# A minibinder against an actinomycete cupin

A tryptophan at the end of a β-strand is the most distinctive residue of this site on a cupin domain-containing protein from Actinomycetes. The site spans that strand and neighbouring loops, and the binder has 75 residues. All structures and binding effects described here come from computation, not measurement.

Target sequence: MLADVEPPFIPEGASGMTVFVEWEPGHTGSPPHRHSGPCFGYVLEGAVRWELEGEPERVIKAGETFWEPGGEVIHYQNGNASSDVPAKYIVFMMCAPGQPMLTLVEEQELTERAHLRASRPTD

Starting binder: QASKQRIRPANPDITALEVFDQLPGNSPRQLAALAEMFPGPDGELTEAELEEIINHAKDPNTREFARQYLAERRQ

Modelled complex:
Amino acid sequence: MLADVEPPFIPEGASGMTVFVEWEPGHTGSPPHRHSGPCFGYVLEGAVRWELEGEPERVIKAGETFWEPGGEVIHYQNGNASSDVPAKYIVFMMCAPGQPMLTLVEEQELTERAHLRASRPTD
Amino acid sequence: QASKQRIRPANPDITALEVFDQLPGNSPRQLAALAEMFPGPDGELTEAELEEIINHAKDPNTREFARQYLAERRQ
Repeated sequence: MLADVEPPFIPEGASGMTVFVEWEPGHTGSPPHRHSGPCFGYVLEGAVRWELEGEPERVIKAGETFWEPGGEVIHYQNGNASSDVPAKYIVFMMCAPGQPMLTLVEEQELTERAHLRASRPTD
Repeated sequence: QASKQRIRPANPDITALEVFDQLPGNSPRQLAALAEMFPGPDGELTEAELEEIINHAKDPNTREFARQYLAERRQ
């Protein structure tokens, strides 16, 4: 069993979208963002830096799973943890009807919510 | 071939228009940043894909993003 979790909500009428993600070595990933529903994923190759609002930053390695609750939770780090090899992973996203699969968070809101981060980003 | 950044649908038949129709509520600037991460099946969004988004995307911000992105590409 790779994961056994209870998402805080499942969007009514949700649709699913599955994407592949690949970051070249050293790439910092997506800017901070939100999802309209829970996402589940699996690292195929390399290692991913992973930080959700309210949880310490960690590294997820090939063969490991991850998930995020969506909703108000900001996803801060999702980049490549290695300077030497690519990171590759697959994500299944449950999207609320008529809502985005991903929304970038504006800088003002990141400032307002910074106190909710359990870790500080490193440059 | 390693791309600089890449997020792509698992189903290869999904078009760029279909991807960008899943991003309502993002501003044109935000969509331009997302376009760096959501290249077309062969890499960057093509001019034809951008024109399809301009003409058919459901959200006005998505259409405006594609107009600006295409104009910048042509300079």

In the starting model, binder residues 6 to 10 run alongside the target's Thr18–Trp23 strand, while two binder helices and their connecting loop meet the target's Pro100–Glu106 loop. Each variant carries one binder edit and is compared with the reference, the best design so far.

## The binder's N-terminal segment

The edit p.Ala10Met is predicted to diminish binding greatly. Binder Ala10 makes a backbone hydrogen bond with target Thr18 and rests against Thr18 and Phe20. With methionine, no reliable pose emerges, suggesting that a long side chain does not fit where the backbones approach so closely.

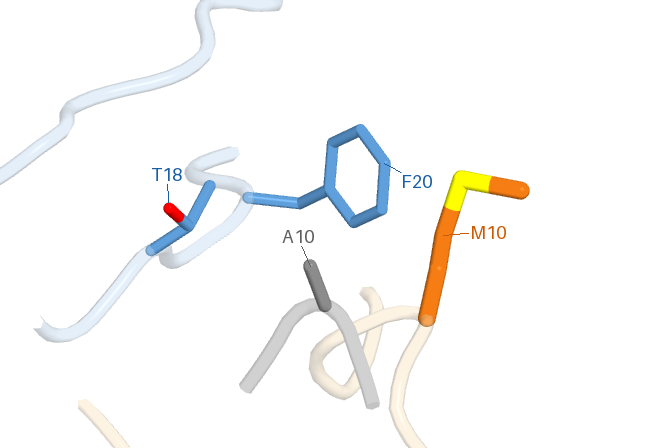
The p.Ala10Met variant laid onto the reference pose near target Thr18 and Phe20, with the old side chain gray, the new one orange and target residues blue. Only one of the repeated predictions is pictured each time, with dashes for its possible hydrogen bonds; the description keeps to bonds found in a majority of the models.

With p.Ala2Val, computed binding goes down sharply. Binder Ala2 lies in a loop without lasting target contacts, yet the bulkier valine leaves the placement of the binder uncertain. The contacts do not explain this.

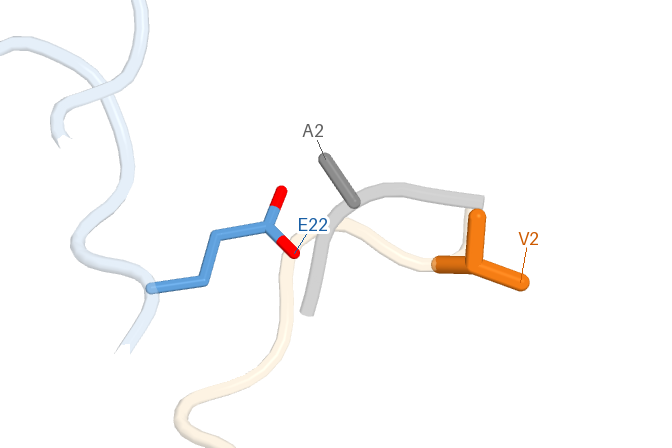
The p.Ala2Val edit near target Glu22.

## The target's Gly98–Glu106 loop and the binder's second helix

The edit p.Pro24Arg is predicted to boost binding. Binder Pro24, in the loop between the helices, only leans on target Pro100. Arginine keeps that contact, touches Gly98 and hydrogen-bonds to the backbone of Gly98 and Gln99. Its guanidinium group, a good donor to exposed carbonyls, plausibly accounts for the gain. Elsewhere, binder Arg6 takes over from Gln5 at target Trp23 and His27 and forms a salt bridge with target Glu24, which may also help. This variant becomes the reference.

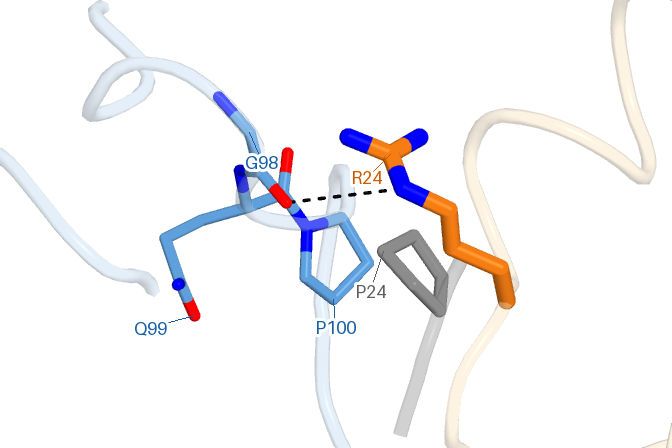
The p.Pro24Arg edit beside target Gly98, Gln99 and Pro100.

The modelled interaction gets weaker with p.Gln30Met. Binder Gln30, on the second helix, lies against target Leu104 and hydrogen-bonds to its backbone. Methionine is similar in length but lacks the amide, which may be why the variant has no dependable pose.

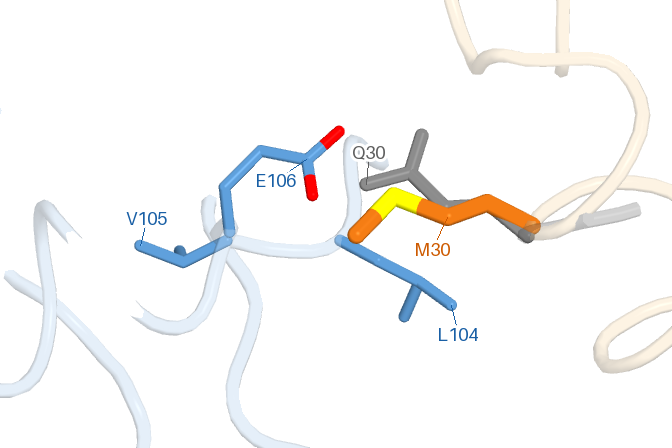
The p.Gln30Met edit beside target Leu104, Val105 and Glu106.

With p.Pro39Gly, computed binding goes up. Neither residue makes sustained contact with the target from this loop position, so the contacts offer no explanation. Glycine's flexibility might let the neighbouring binder Met37 and Phe38 settle more comfortably. The reference now carries Arg24 and Gly39.

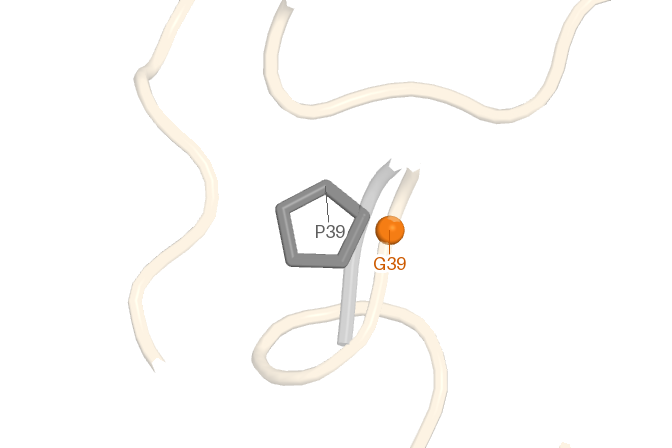
The p.Pro39Gly edit, with no target residue close enough to be drawn.

For p.Gln30His, the modelled interaction gets much weaker. The hydrogen bond and packing of binder Gln30 at target Leu104 give way to an uncertain pose. Histidine can form hydrogen bonds, but its ring is shorter and stiffer. Taken with methionine, this suggests that the position needs both glutamine's reach and its amide.

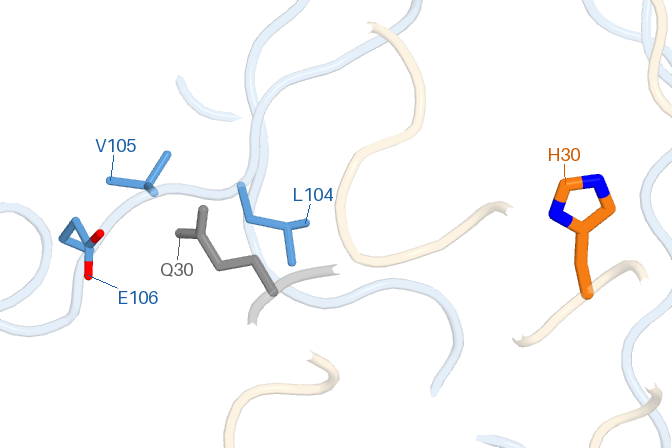
The p.Gln30His variant laid onto the reference pose near target Leu104, Val105 and Glu106.

A large drop in computed binding follows p.Leu34Phe. Binder Leu34, a helical turn beyond Gln30, nestles against target Leu102 and Leu104. Phenylalanine is also hydrophobic, but yields no convincing pose. Its broad, rigid ring probably fits poorly in this cluster of leucines.

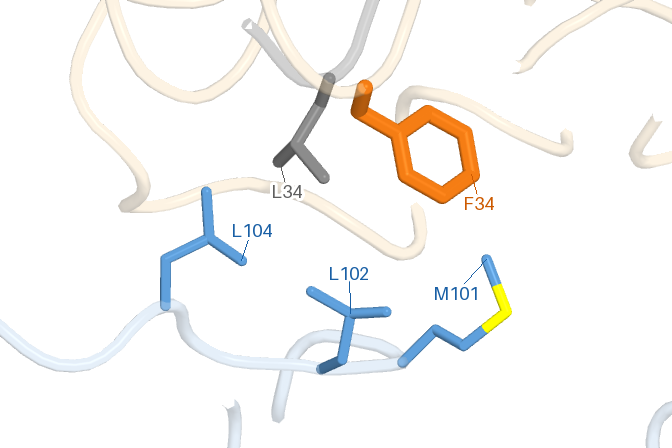
The p.Leu34Phe edit beside target Met101, Leu102 and Leu104.

## The paired strands and the binder's first helix

The edit p.Arg8Asn is predicted to diminish binding markedly. Binder Arg8 pairs its backbone with target Phe20 and lies against that residue, whereas asparagine holds no lasting contact. Binder Arg6 also loses its backbone bond to target Glu22, its contact with Trp23 and its salt bridge with Glu24. The short side chain may cover the aromatic ring too poorly to keep the strands together.

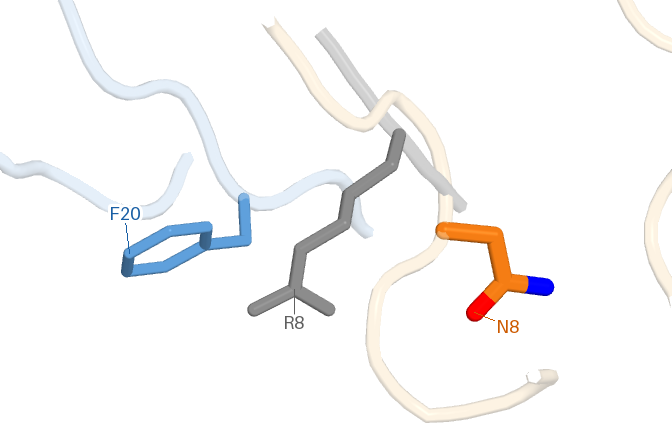
The p.Arg8Asn edit beside target Phe20.

Computed binding goes down steeply with p.Leu23Phe. Binder Leu23, at the end of the first helix, touches target Leu102. Phenylalanine touches both Leu102 and Met101, but binder Phe38 loses its own contact with Met101. The new ring may crowd its neighbours, so an added contact need not mean a better fit.

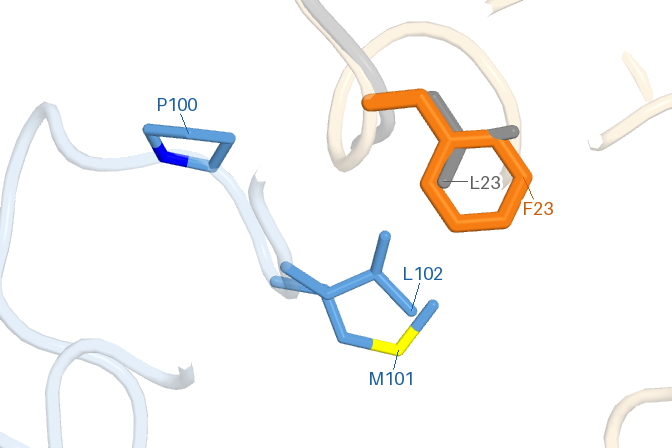
The p.Leu23Phe edit beside target Pro100, Met101 and Leu102.

With p.Ile7Gln, the modelled interaction gets far weaker. Binder Ile7 sits on a hydrophobic patch formed by target Val19, Val21 and Trp23, and glutamine leaves the complex without a trustworthy pose. Isoleucine is nonpolar and favors strand geometry, while an amide would probably be buried here without a partner.

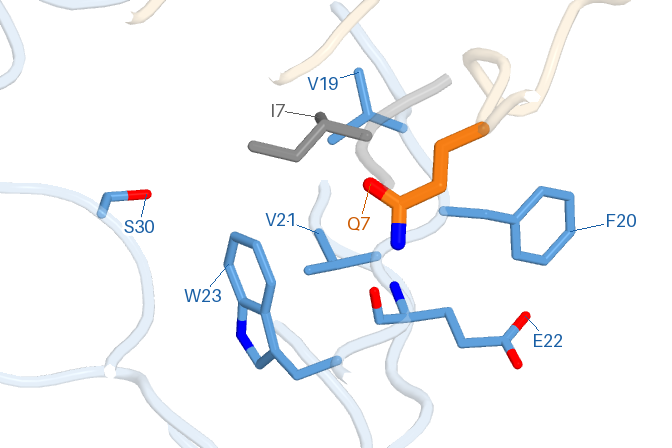
The p.Ile7Gln variant laid onto the reference pose near target Val19 to Trp23 and Ser30.

The edit p.Arg8Trp is predicted to diminish binding substantially. Tryptophan preserves arginine's backbone bond and packing with target Phe20. Binder Lys4 and Gln5 pick up contacts with target Glu24 and His27, respectively, but binder Arg6 loses Trp23, His27 and its salt bridge to Glu24. Since asparagine also disturbs Arg6, arginine at position 8 may help position the whole segment, and covering the target's ring appears insufficient.

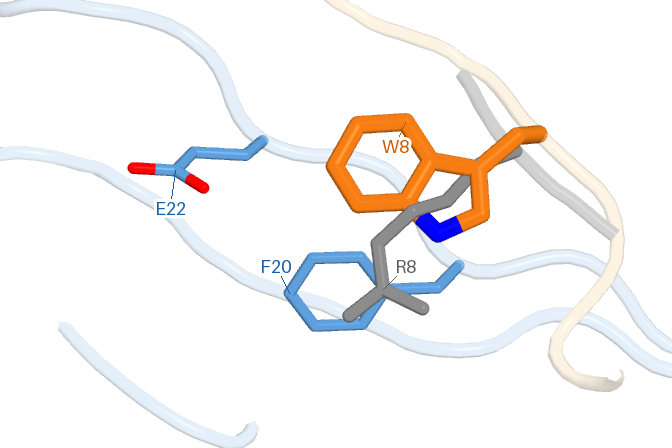
The p.Arg8Trp edit beside target Phe20 and Glu22.

For p.Gln22Asp, computed binding goes down by a wide margin. Like binder Gln22, aspartate contacts target Met17 and Met101 and keeps the backbone bond to Met101. Binder Leu23 and Arg24 even gain contacts with target Met101 and Gly98, respectively. The contacts therefore do not explain the loss, although a short, charged side chain may be costly between methionines.

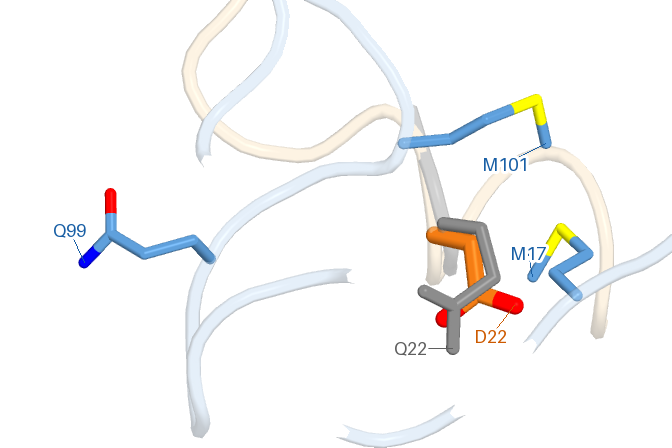
The p.Gln22Asp edit beside target Met17, Gln99 and Met101.

The modelled interaction gets much weaker with p.Leu23Lys. Lysine puts a charge where binder Leu23 meets target Leu102, and no credible pose results. Considered alongside phenylalanine, this points to a need for a nonpolar side chain of about leucine's size.

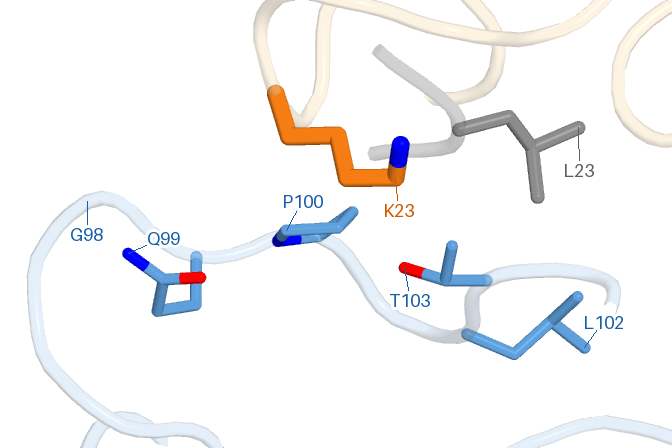
The p.Leu23Lys variant laid onto the reference pose near target Gly98, Gln99, Pro100, Leu102 and Thr103.

## Binder positions around target Pro100 and Met101

The edit p.Phe38Gln is predicted to diminish binding strongly. Binder Phe38, at the end of the second helix, covers target Met101 and Leu102, whereas glutamine keeps no stable contact. Binder Leu23 gains a contact with Met101, but this apparently cannot replace a large hydrophobic ring.

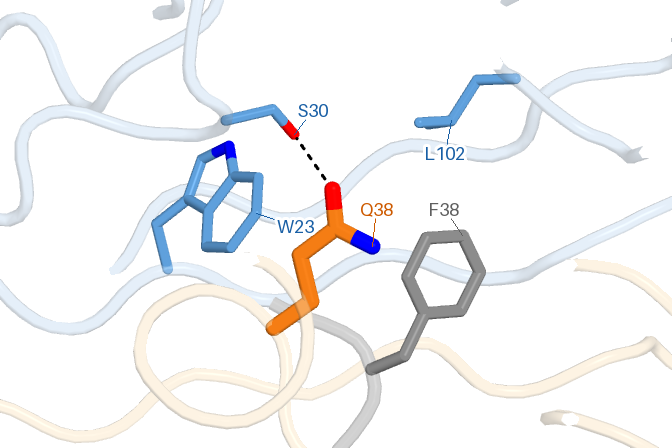
The p.Phe38Gln edit, with the old binder laid onto the new pose, near target Trp23, Ser30 and Leu102.

With p.Arg24Lys, computed binding goes down. Lysine retains the positive charge but touches only target Gly98, giving up arginine's backbone bonds to Gly98 and Gln99 and its contact with Pro100. The guanidinium's spread of hydrogen-bond donors seems to matter beyond charge alone.

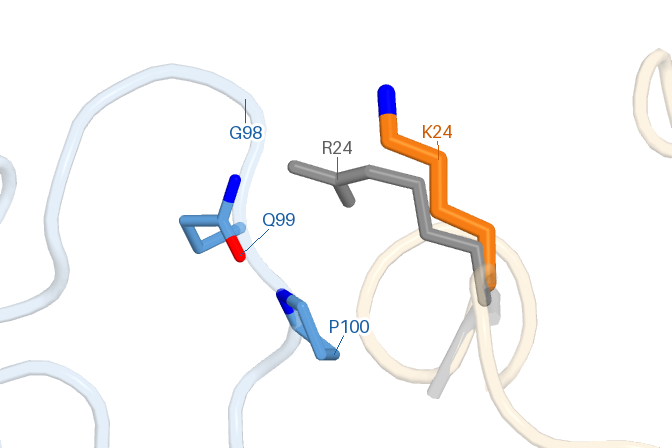
The p.Arg24Lys edit beside target Gly98, Gln99 and Pro100.

The edit p.Arg24Pro, which restores the starting residue, makes the modelled interaction far weaker. Proline cannot donate arginine's hydrogen bonds to target Gly98 and Gln99, consistent with the other results here. The pose also becomes uncertain, although the starting design docks with proline. Gly39 is now present, but the contacts do not establish why the two differ.

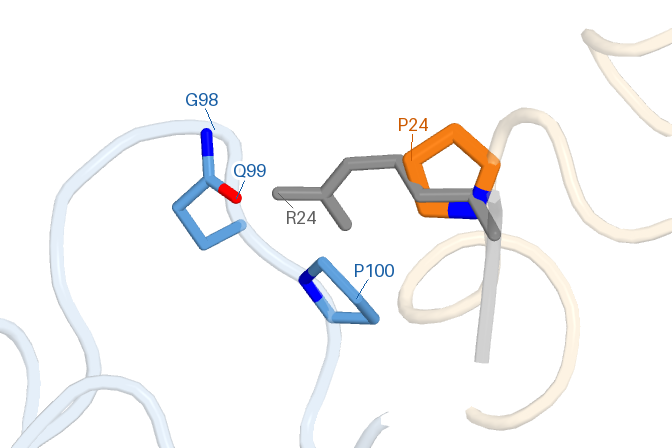
The p.Arg24Pro edit beside target Gly98, Gln99 and Pro100.

The edit p.Phe20Tyr is predicted to boost binding. Binder Phe20, on the first helix, has no persistent target contact, and neither does tyrosine. The added hydroxyl may suit the binder's own fold or surface, but the contacts reveal no cause. Tyr20 joins Arg24 and Gly39 in the reference.

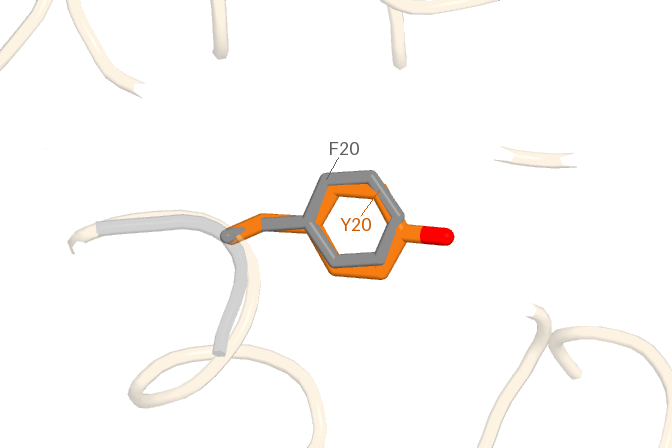
The p.Phe20Tyr edit, with no target residue near enough to be drawn.

Computed binding goes down sharply with p.Ser27Thr. Both residues only graze target Glu106 from the loop between the helices. Binder Leu23 gains a contact with target Leu102, but binder Arg6 loses its salt bridge to Glu24 and binder Arg24 its contact with Pro100. Threonine's extra methyl may distort the loop and shift the binder.

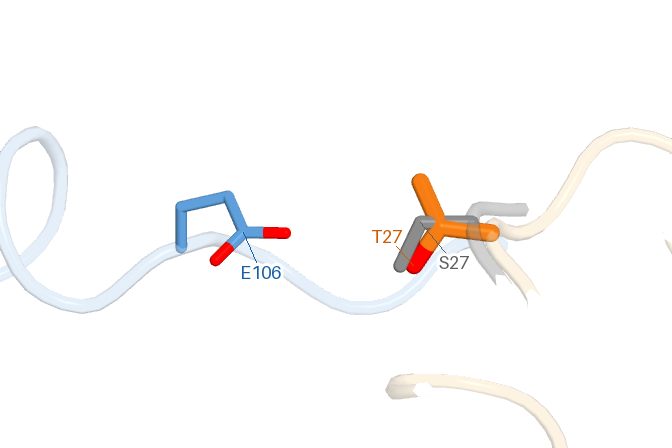
The p.Ser27Thr edit near target Glu106.

## The resulting complex

The best design overall is p.Phe20Tyr + p.Pro24Arg + p.Pro39Gly. Its predicted binding is far stronger than that of the starting design, and its interface is modelled with confidence. Of the edited residues, only Arg24 steadily contacts the target.

Final binder: QASKQRIRPANPDITALEVYDQLRGNSPRQLAALAEMFGGPDGELTEAELEEIINHAKDPNTREFARQYLAERRQ

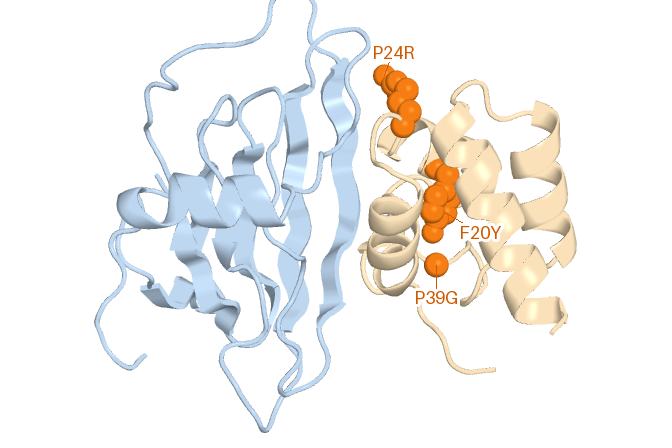
The whole final complex, with the target pale blue, the binder pale orange and side chains that differ from the start as orange spheres.

## What the target wants from a binder

Along the target's strand, the predictions favor backbone pairing through binder positions 6, 8 and 10. They favor a branched hydrophobe at 7 for target Val19, Val21 and Trp23, arginine at 8 against target Phe20, and a small residue at 10. Binder Arg6, with its salt bridge to target Glu24, and Met37, against target Trp23, Ser30 and Pro31, also form part of the interface, though neither is varied.

At the target's loop, the predictions favor side chains that hydrogen-bond to exposed backbone: arginine at 24 for Gly98 and Gln99, and glutamine at 30 for Leu104, alongside the unedited binder Asn26. The loop's hydrophobic Met101, Leu102 and Leu104 are best met by leucines at 23 and 34, phenylalanine at 38 and neutral glutamine at 22. Away from the contacts, tyrosine at 20 and glycine at 39 are preferred for unclear reasons.

The predictions disfavor the polar or charged replacements tried at 7, 22, 23 and 38, and extra bulk at 2, 10, 23, 27 and 34. Even conservative swaps, such as lysine for Arg24 or threonine for Ser27, lower computed binding.